# Minibinder variants against Plantibacter thiosulfate sulfurtransferase

Target, thiosulfate sulfurtransferase from Plantibacter: MLPTTVVIRAAASYGGRMTSTHAPFLVDPLVSTQWLADHLGSESLIVLDASVVELPPLDDGPVRLVSGYDLYLFDGHVPGAVFVELLDTGRGLGASSAEEVRRGAAAIGVTEQHTLVLYDQLDGRSAERLRAALTGAGYERVALLDGGLGRWRSEARELRFGRPDGSFGA

Starting binder: SRKPVFVKRAKSAEEAARVLEEKGAELSEEQLRRVLKAVEENLRKGANVYLVIDFRDGQVYILVYEPE

This is the structural model for those sequences.
């Protein structure tokens, strides 16, 4: 049996122009990698890793989504970033209801006093969707990391690996 | 429980080959050559390359994202 397929998915650059209409309204608010580096460790700042991998659909089925948690653990993340699970549409930060989104944010310690900085390391679309969910749930200080983890990495900035305690346990 | 899909950023064709072997991906010699060539070519262009192994169907994907 030869089940293997090489599928190459070309995408626009992080936050790029292959999405709908265009750049002026899609870019705000953004924070630079330098701004984030300067503010890491602030008590009022929470960084969220929103990495989700999109696979092409099987046959005529829906787009398949896979968690980016392996990327968070083994390919690195911004120091202190909290990985957020976005695949469960019924609860937590991946939910469609504002009440569940608020409950999910509270469960990871987010308050209205926090500034949230979101990123993903793929094409930025899952981070953008999470920002929309959070702003729709009433959180006002939600920004995207300009260039995502890719730019952070390309600038040779510090990365952390594993869980917050340094472990890699599944 | 074990995940049905594994994802890893590929930093080199050599790393991709190691990951495919470690995860037990069953590729013919020709299929492996094609995958590694695709990884190498896209990395040379400056793209971010992700290796995906779907254990339910045995499919291997190369996802390519242009740099910023």
């Amino acid at each position: 049996m030869l089940p293997t397929t090489v599928v190459i998915r070309a995408a626009a650059s992080y936050g790029g122009r292959m999405t709908s209409t265009h750049a002026p309204f899609l870019v705000d608010p953004l924070v630079s990698t330098q701004w984030l580096a300067d503010h890491l460790g602030s008590e009022s700042l929470i960084v969220l890793d929103a990495s989700v991998v999109e696979l092409p659909p099987l046959d005529d089925g829906p787009v398949r989504l896979v968690s980016g948690y392996d990327l968070y653990l083994f390919d690195g993340h911004v120091p202190g970033a909290v990985f957020v699970e976005l695949l469960d549409t019924g609860r937590g930060l991946g939910a469609s209801s504002a009440e569940e989104v608020r409950r999910g944010a509270a469960a990871i310690g987010v308050t209205e006093q926090h500034t949230l900085v979101l990123y993903d390391q793929l094409d930025g679309r899952s981070a953008e969707r999470l920002r929309a969910a959070l702003t729709g749930a009433g959180y006002e200080r939600v920004a995207l990391l300009d260039g995502g983890l890719g730019r952070w990495r390309s600038e040779a900035r510090e990365l952390r690996f594993g869980r917050p305690d340094g472990s890699f346990g599944a | 429980s074990r995940k049905p899909v594994f994802v890893k950023r590929a930093k080199s064709a050599e790393e991709a080959a190691r990951v495919l072997e470690e995860k037990g991906a069953e590729l013919s010699e020709e299929q492996l050559r094609r995958v590694l060539k695709a990884v190498e070519e896209n990395l040379r262009k400056g793209a971010n390359v992700y290796l995906v192994i779907d254990f339910r169907d045995g499919q291997v994907y190369i996802l390519v994202y242009e740099p910023e």

The structures and binding effects described here, however plausible, are computed rather than measured.

## Trial 1: V52->F and G58->V

In simulations of the complex, the V52->F, G58->V variant is predicted to bind less favorably than the starting design and is set aside. Binder V52 originally rests against target L55, and G58 makes a backbone hydrogen bond to target T4. Larger side chains may crowd either spot, but the variant cannot be placed reliably enough to tell.

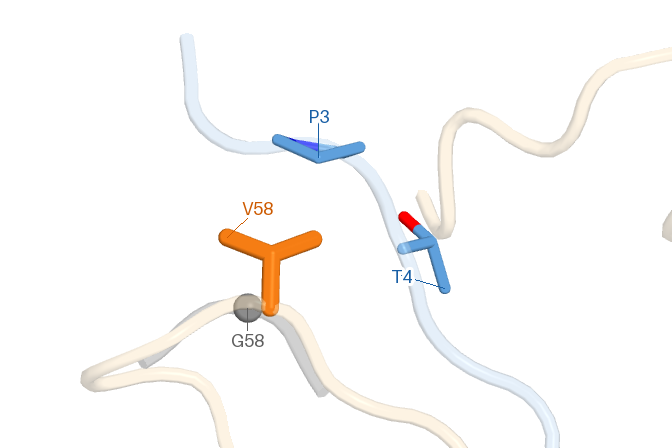
G58->V near target P3 and T4, with the old residue gray, the new one orange and the target's residues blue. These views use one predicted model apiece and draw its polar contacts as dashes; the text counts only contacts that most of the models share.

## Trial 2: Y50->N, V64->D and E68->L

With Y50->N, V64->D and E68->L, the binder is predicted to grip far worse, so the starting design stays. The substitutions remove a ring lying against target L71 and L122, put a charge beside hydrophobic target I8, and eliminate a salt bridge to target R151. Any could contribute, and no dependable structure emerges.

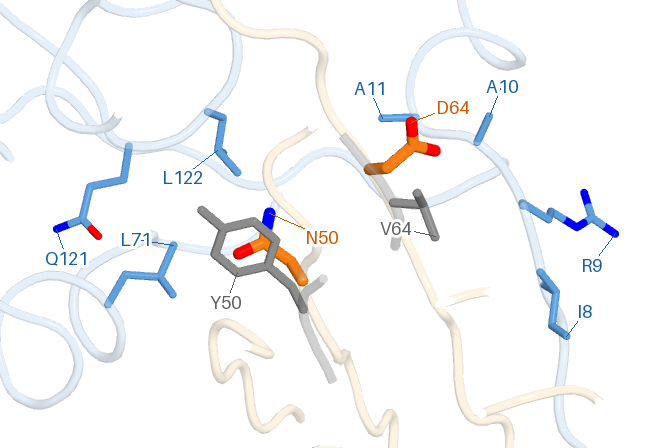
V64->D and Y50->N, with target I8, R9, L71 and L122.

## Trial 3: I62->V and E68->Q

Combining I62->V with E68->Q improves predicted binding, and both are kept. Binder position 62 retains its backbone pairing with target V7. Neutral Q68 gives up the salt bridge to target R151 and settles against Y14, D123 and G147. Binder V60 also gains a backbone hydrogen bond with target T5, and Y61 reaches target L55, suggesting a better-seated strand.

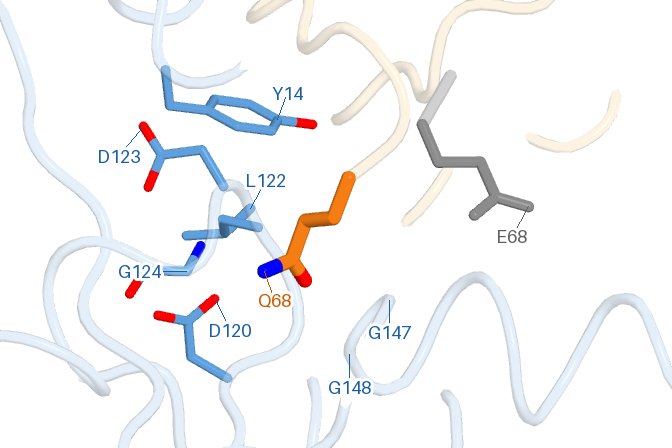
E68->Q, with target Y14, D123 and G147.

## Trial 4: V5->P, V64->G and E66->P

The V5->P, V64->G, E66->P variant is predicted to bind far more favorably and becomes the best design so far. Binder P5 still meets target V66, but G64 loses valine's contact with target I8 and, in this model, its backbone pairing. P66 has no consistent partner, and binder K3 loses its salt bridge to target D70. These contacts do not explain the gain; perhaps the prolines usefully stiffen the loops.

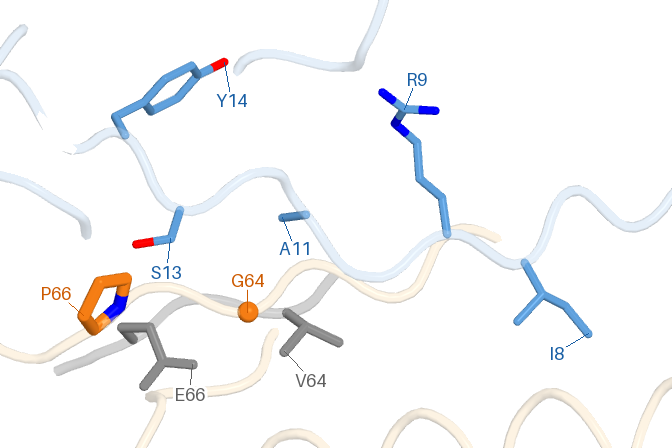
V64->G and E66->P, with target I8, R9, A11 and Y14.

## Trial 5: R34->K and Y50->F

With R34->K and Y50->F, the predicted grip is about the same, and neither is kept. Binder position 34 stays peripheral. F50 still covers target L71 and L122 but lacks the hydroxyl that bonds to the backbone of target Q121, which suggests that this bond is dispensable.

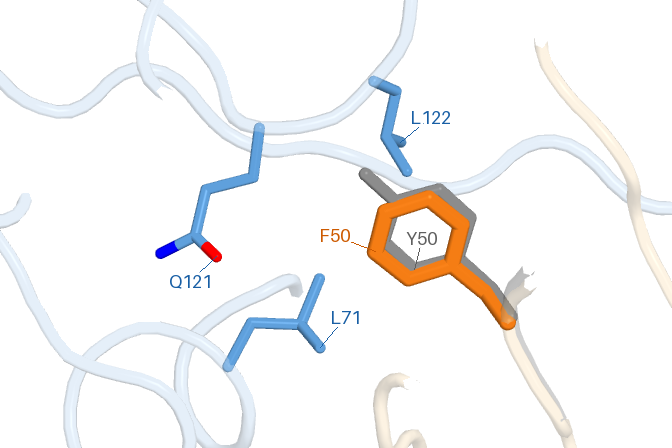
Y50->F, with target L71, Q121 and L122.

## Trial 6: N42->E and Y50->W

Pairing N42->E with Y50->W impairs predicted binding, so both are dropped. Binder position 42 loses a glancing contact with target A10. W50 lies against target L71, Q121 and L122 without tyrosine's hydrogen bond. The binder's first strand loses contact with target F74 and a hydrogen bond to D70, possibly because the larger ring displaces it.

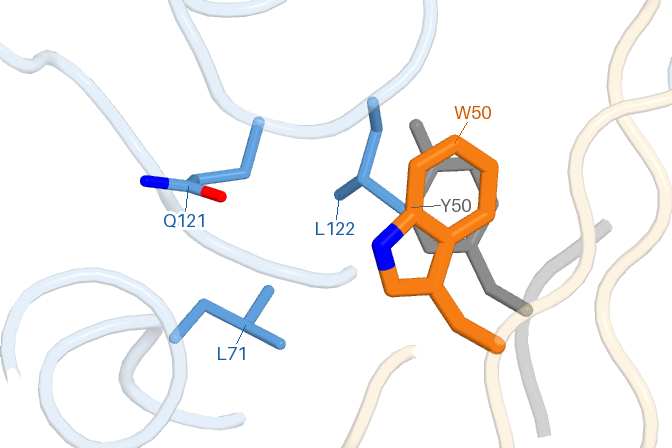
Y50->W, with target L71, Q121 and L122.

## Trial 7: Q31->E and G64->A

In simulations, the Q31->E, G64->A variant is predicted to bind less favorably than the best design so far and is discarded. Binder position 31 moves from target V6 to T4, while A64 makes a backbone hydrogen bond with target A11. The new charge or the loss of glycine's flexibility may outweigh that bond.

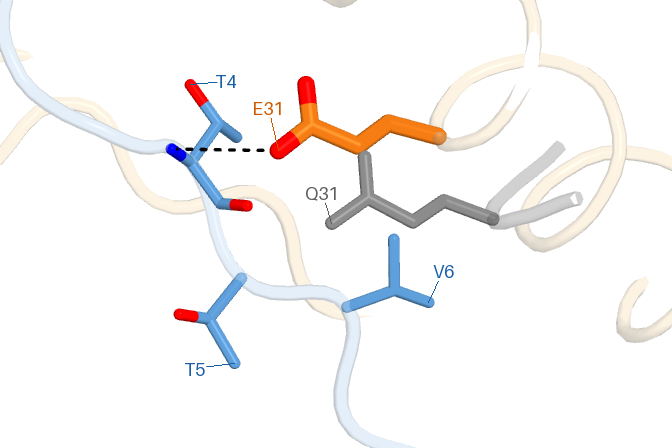
Q31->E, with target T4, T5 and V6.

## Trial 8: K8->F and Q31->E

With K8->F and Q31->E, the binder is expected to hold about as well, and neither is adopted. Binder K8 lies against target F74 and pairs with D75, whereas F8 only grazes L71; E31 has no lasting contact. The binder shifts and its R9 takes over the salt bridge to target D75, which may compensate.

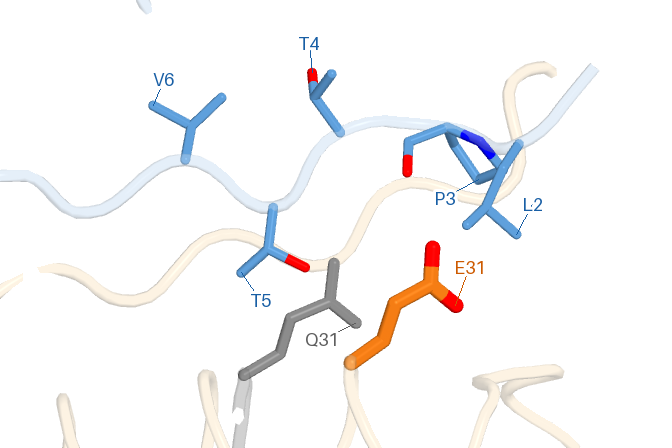
Q31->E, with target L2 through V6.

## Trial 9: V7->F and R56->M

Together, V7->F and R56->M severely impair predicted binding and are dropped. Binder V7 nestles against target V53 and L71 and makes a backbone hydrogen bond to D70, while binder R56 has no regular partner. Crowding by the new ring is the likelier cause, although the variant's placement is uncertain.

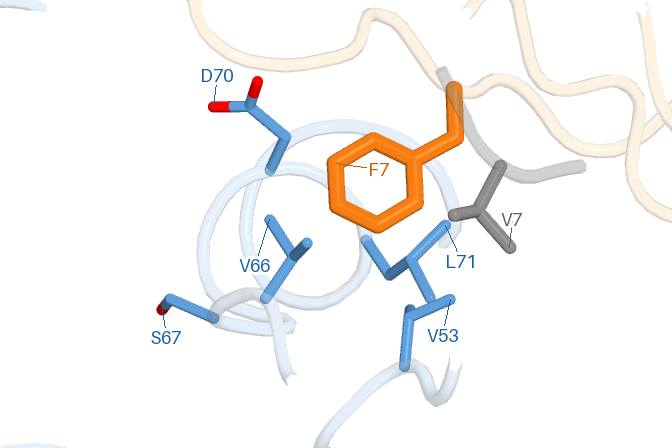
V7->F, with target V53, V66, D70 and L71.

## Trial 10: A47->M and D57->H

The A47->M, D57->H variant is predicted to bind more favorably and becomes the best design so far. Binder position 47 has no stable target contact either way. H57 trades aspartate's salt bridge with target R64 for contact with L58, and binder P66 now meets target A12. A ring against leucine may be worth more than an ion pair competing with water, though H57 is not tested alone.

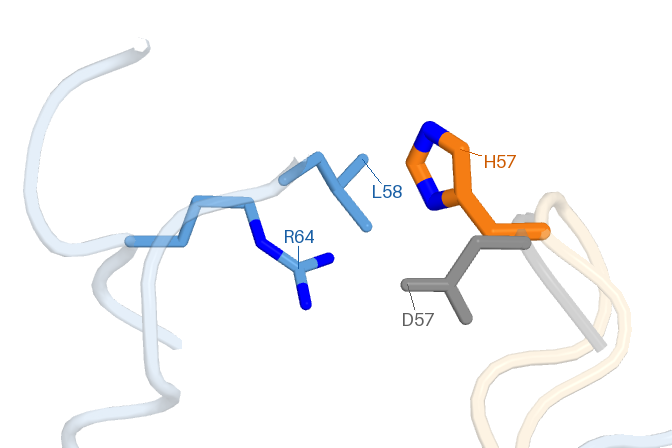
D57->H, with target L58 and R64.

## Trial 11: E26->N and Y65->F

With E26->N and Y65->F, the computed grip is essentially unchanged, and neither is kept. Binder N26 lets go of target M1 but preserves the backbone hydrogen bond to T4. F65 leaves target A11 while staying against L122 and D123, so the hydroxyl appears to add little.

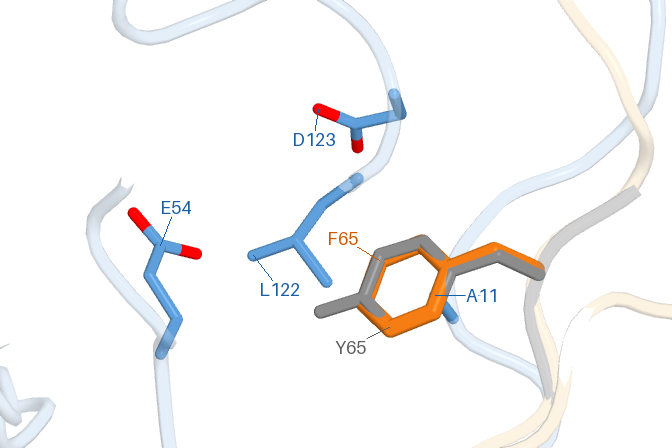
Y65->F, with target A11, L122 and D123.

## Trial 12: K8->R, V52->I and H57->M

The combination of K8->R, V52->I and H57->M greatly weakens predicted binding and is discarded. Despite its charge, binder R8 only skims target L71 and D75, and M57 replaces histidine's fit against target L58 with faint contacts. I52 adds target V53, and binder R9 bridges to target D75, apparently without making up the difference.

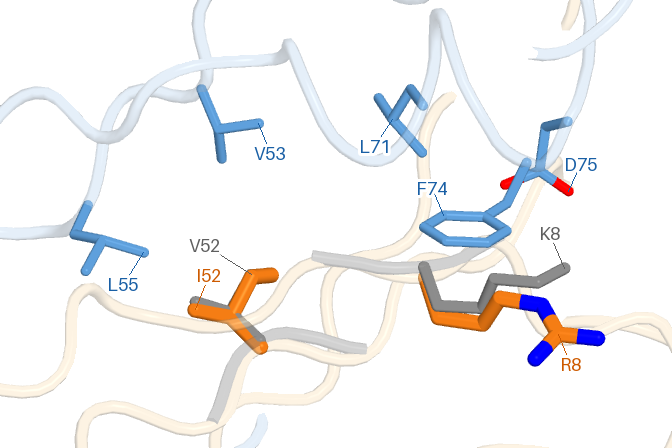
K8->R and V52->I, with target V53, L55, F74 and D75.

## Trial 13: F6->R and Y50->A

In simulations, the F6->R, Y50->A variant is predicted to bind about as favorably as the best design so far, which stays. Binder R6 swaps ring contacts with target D70 and F74 for a salt bridge to D70, while A50 scarcely reaches target L122. Either the bridge offsets the missing tyrosine, or Y50 matters less than its contacts suggest.

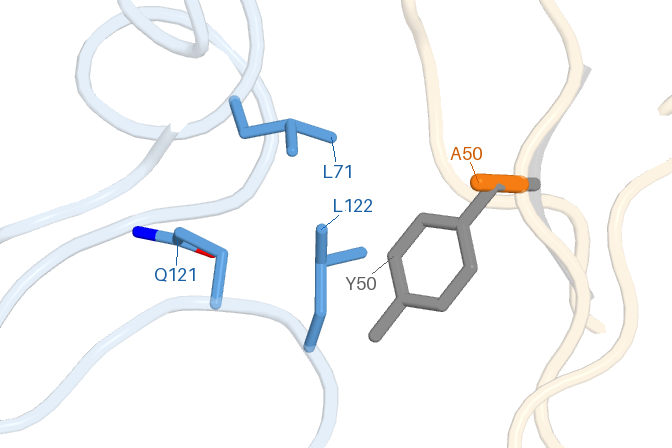
Y50->A, with target L71, Q121 and L122.

## Trial 14: V7->W and R34->M

With V7->W and R34->M, the predicted grip is far worse, and both are dropped. Binder R34 only brushes target V6 and I8, so suspicion falls on tryptophan in valine's place against target V53 and L71. That fits the phenylalanine result, though there is no trustworthy structure to inspect.

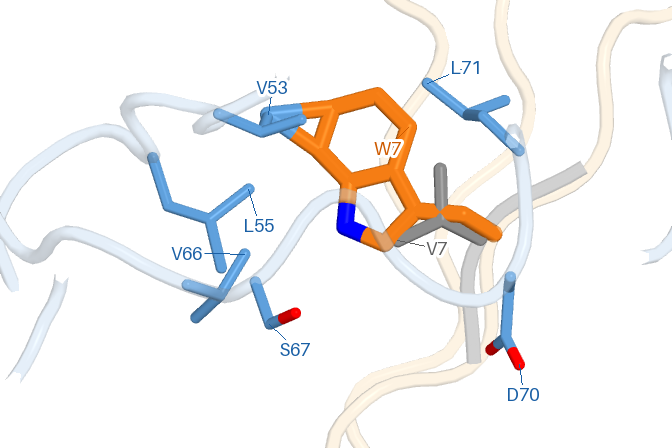
V7->W, with target V53, L55, V66 and L71.

## Trial 15: K8->I and L27->D

Introducing K8->I and L27->D impairs computed binding, and neither is retained. Binder I8 loses lysine's hold on target F74 and D75, although binder R9 and K11 bridge to D75 instead. D27 moves from target T4 to M1 and L2, and neighboring E26 loses its hydrogen bond to target T4. Since losing K8 is tolerated in trial 8, the disturbed loop may be more to blame.

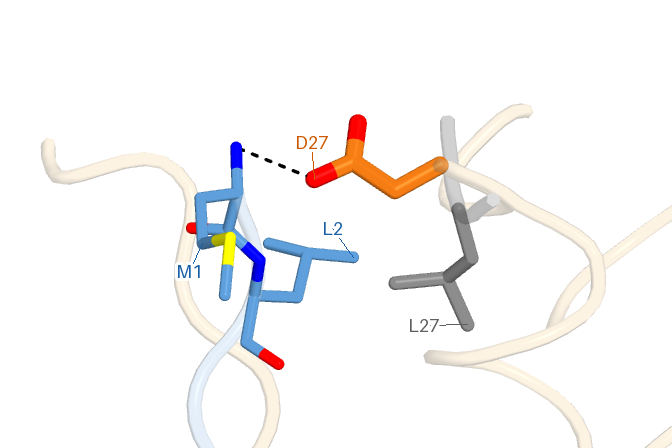
L27->D near target M1 and L2, with the old binder superimposed on the new pose.

## Trial 16: R9->D and D54->V

The R9->D, D54->V variant is expected to bind far less favorably and is set aside. Binder R9 lies against target D75 and R153; aspartate might relieve repulsion from R153 but would put an acid beside D75. V54 cannot keep the salt bridge to target R64. Either could be costly, and the complex is too uncertain to separate them.

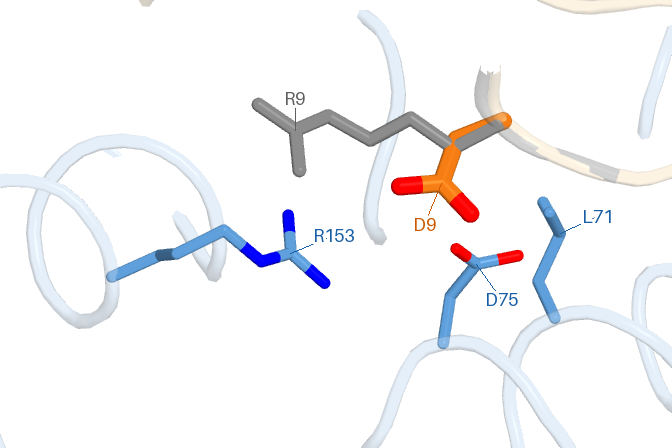
R9->D near target L71, D75 and R153, with the variant superimposed on the earlier design's pose.

## Trial 17: V7->L, V60->F and G64->V

With V7->L, V60->F and G64->V, the binder is predicted to grip worse, and none is kept. Binder L7 still meets target V53 and L71 but loses the hydrogen bond to D70, and its neighbors F6 and K8 leave target F74. F60 loses contact with target T4. Backbone pairing at binder positions 60 and 64 is the same before and after, so extra bulk at position 7 is again a plausible cause.

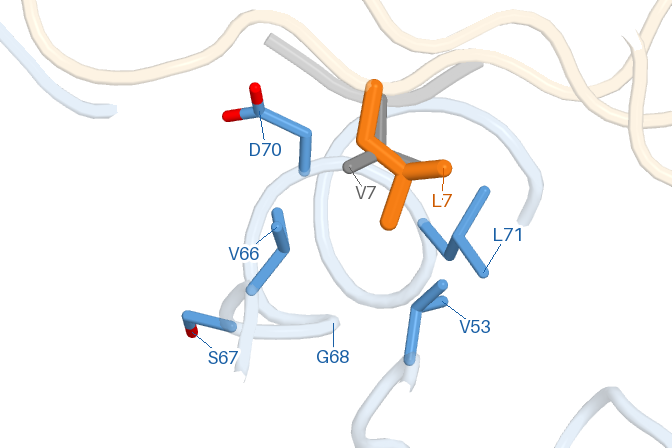
V7->L, with target V53, V66, D70 and L71.

## The best design and what the target wants

The best design overall comes from trial 10 and is predicted to bind far better than the start. It carries V5->P, A47->M, D57->H, I62->V, V64->G, E66->P and E68->Q.

Final binder: SRKPPFVKRAKSAEEAARVLEEKGAELSEEQLRRVLKAVEENLRKGMNVYLVIDFRHGQVYVLGYPPQ

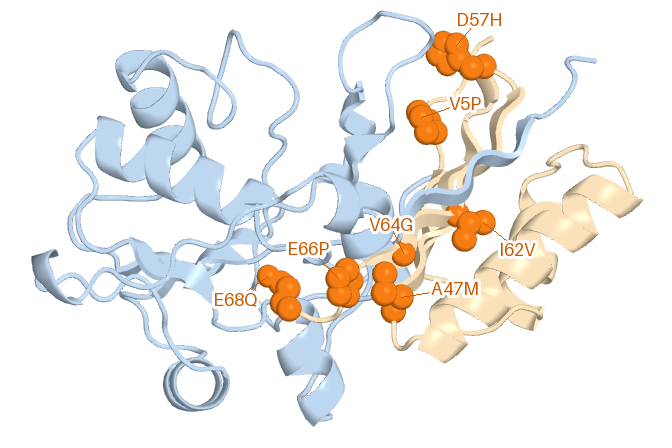
The final complex, with the target pale blue, the binder pale orange and side chains that differ from the start as orange spheres.

The predictions favor a binder strand whose G58, V60, V62 and G64 pair backbone to backbone with target T5, V7, R9 and A11. Rings flank this pairing, with binder Y61 against target V7, L55 and P56, and tyrosine or phenylalanine at 65 against target L122 and D123. The predictions also favor prolines at binder positions 5 and 66, glycine at 64, histidine at 57 and glutamine at 68, although each arrives with other substitutions.

On the binder's first strand, the models prefer a compact valine at 7 against target V53 and L71, with a basic side chain available to target D75. Binder L27 beside target T4, and D54 opposite target R64, seem worth preserving, while position 50 tolerates phenylalanine, or alanine alongside R6. The clearest thing to avoid is bulk at binder position 7, since every variant with a larger residue there is predicted to bind worse. Acids at 9 or 27 and tryptophan at 50 also look unfavorable, on thinner evidence.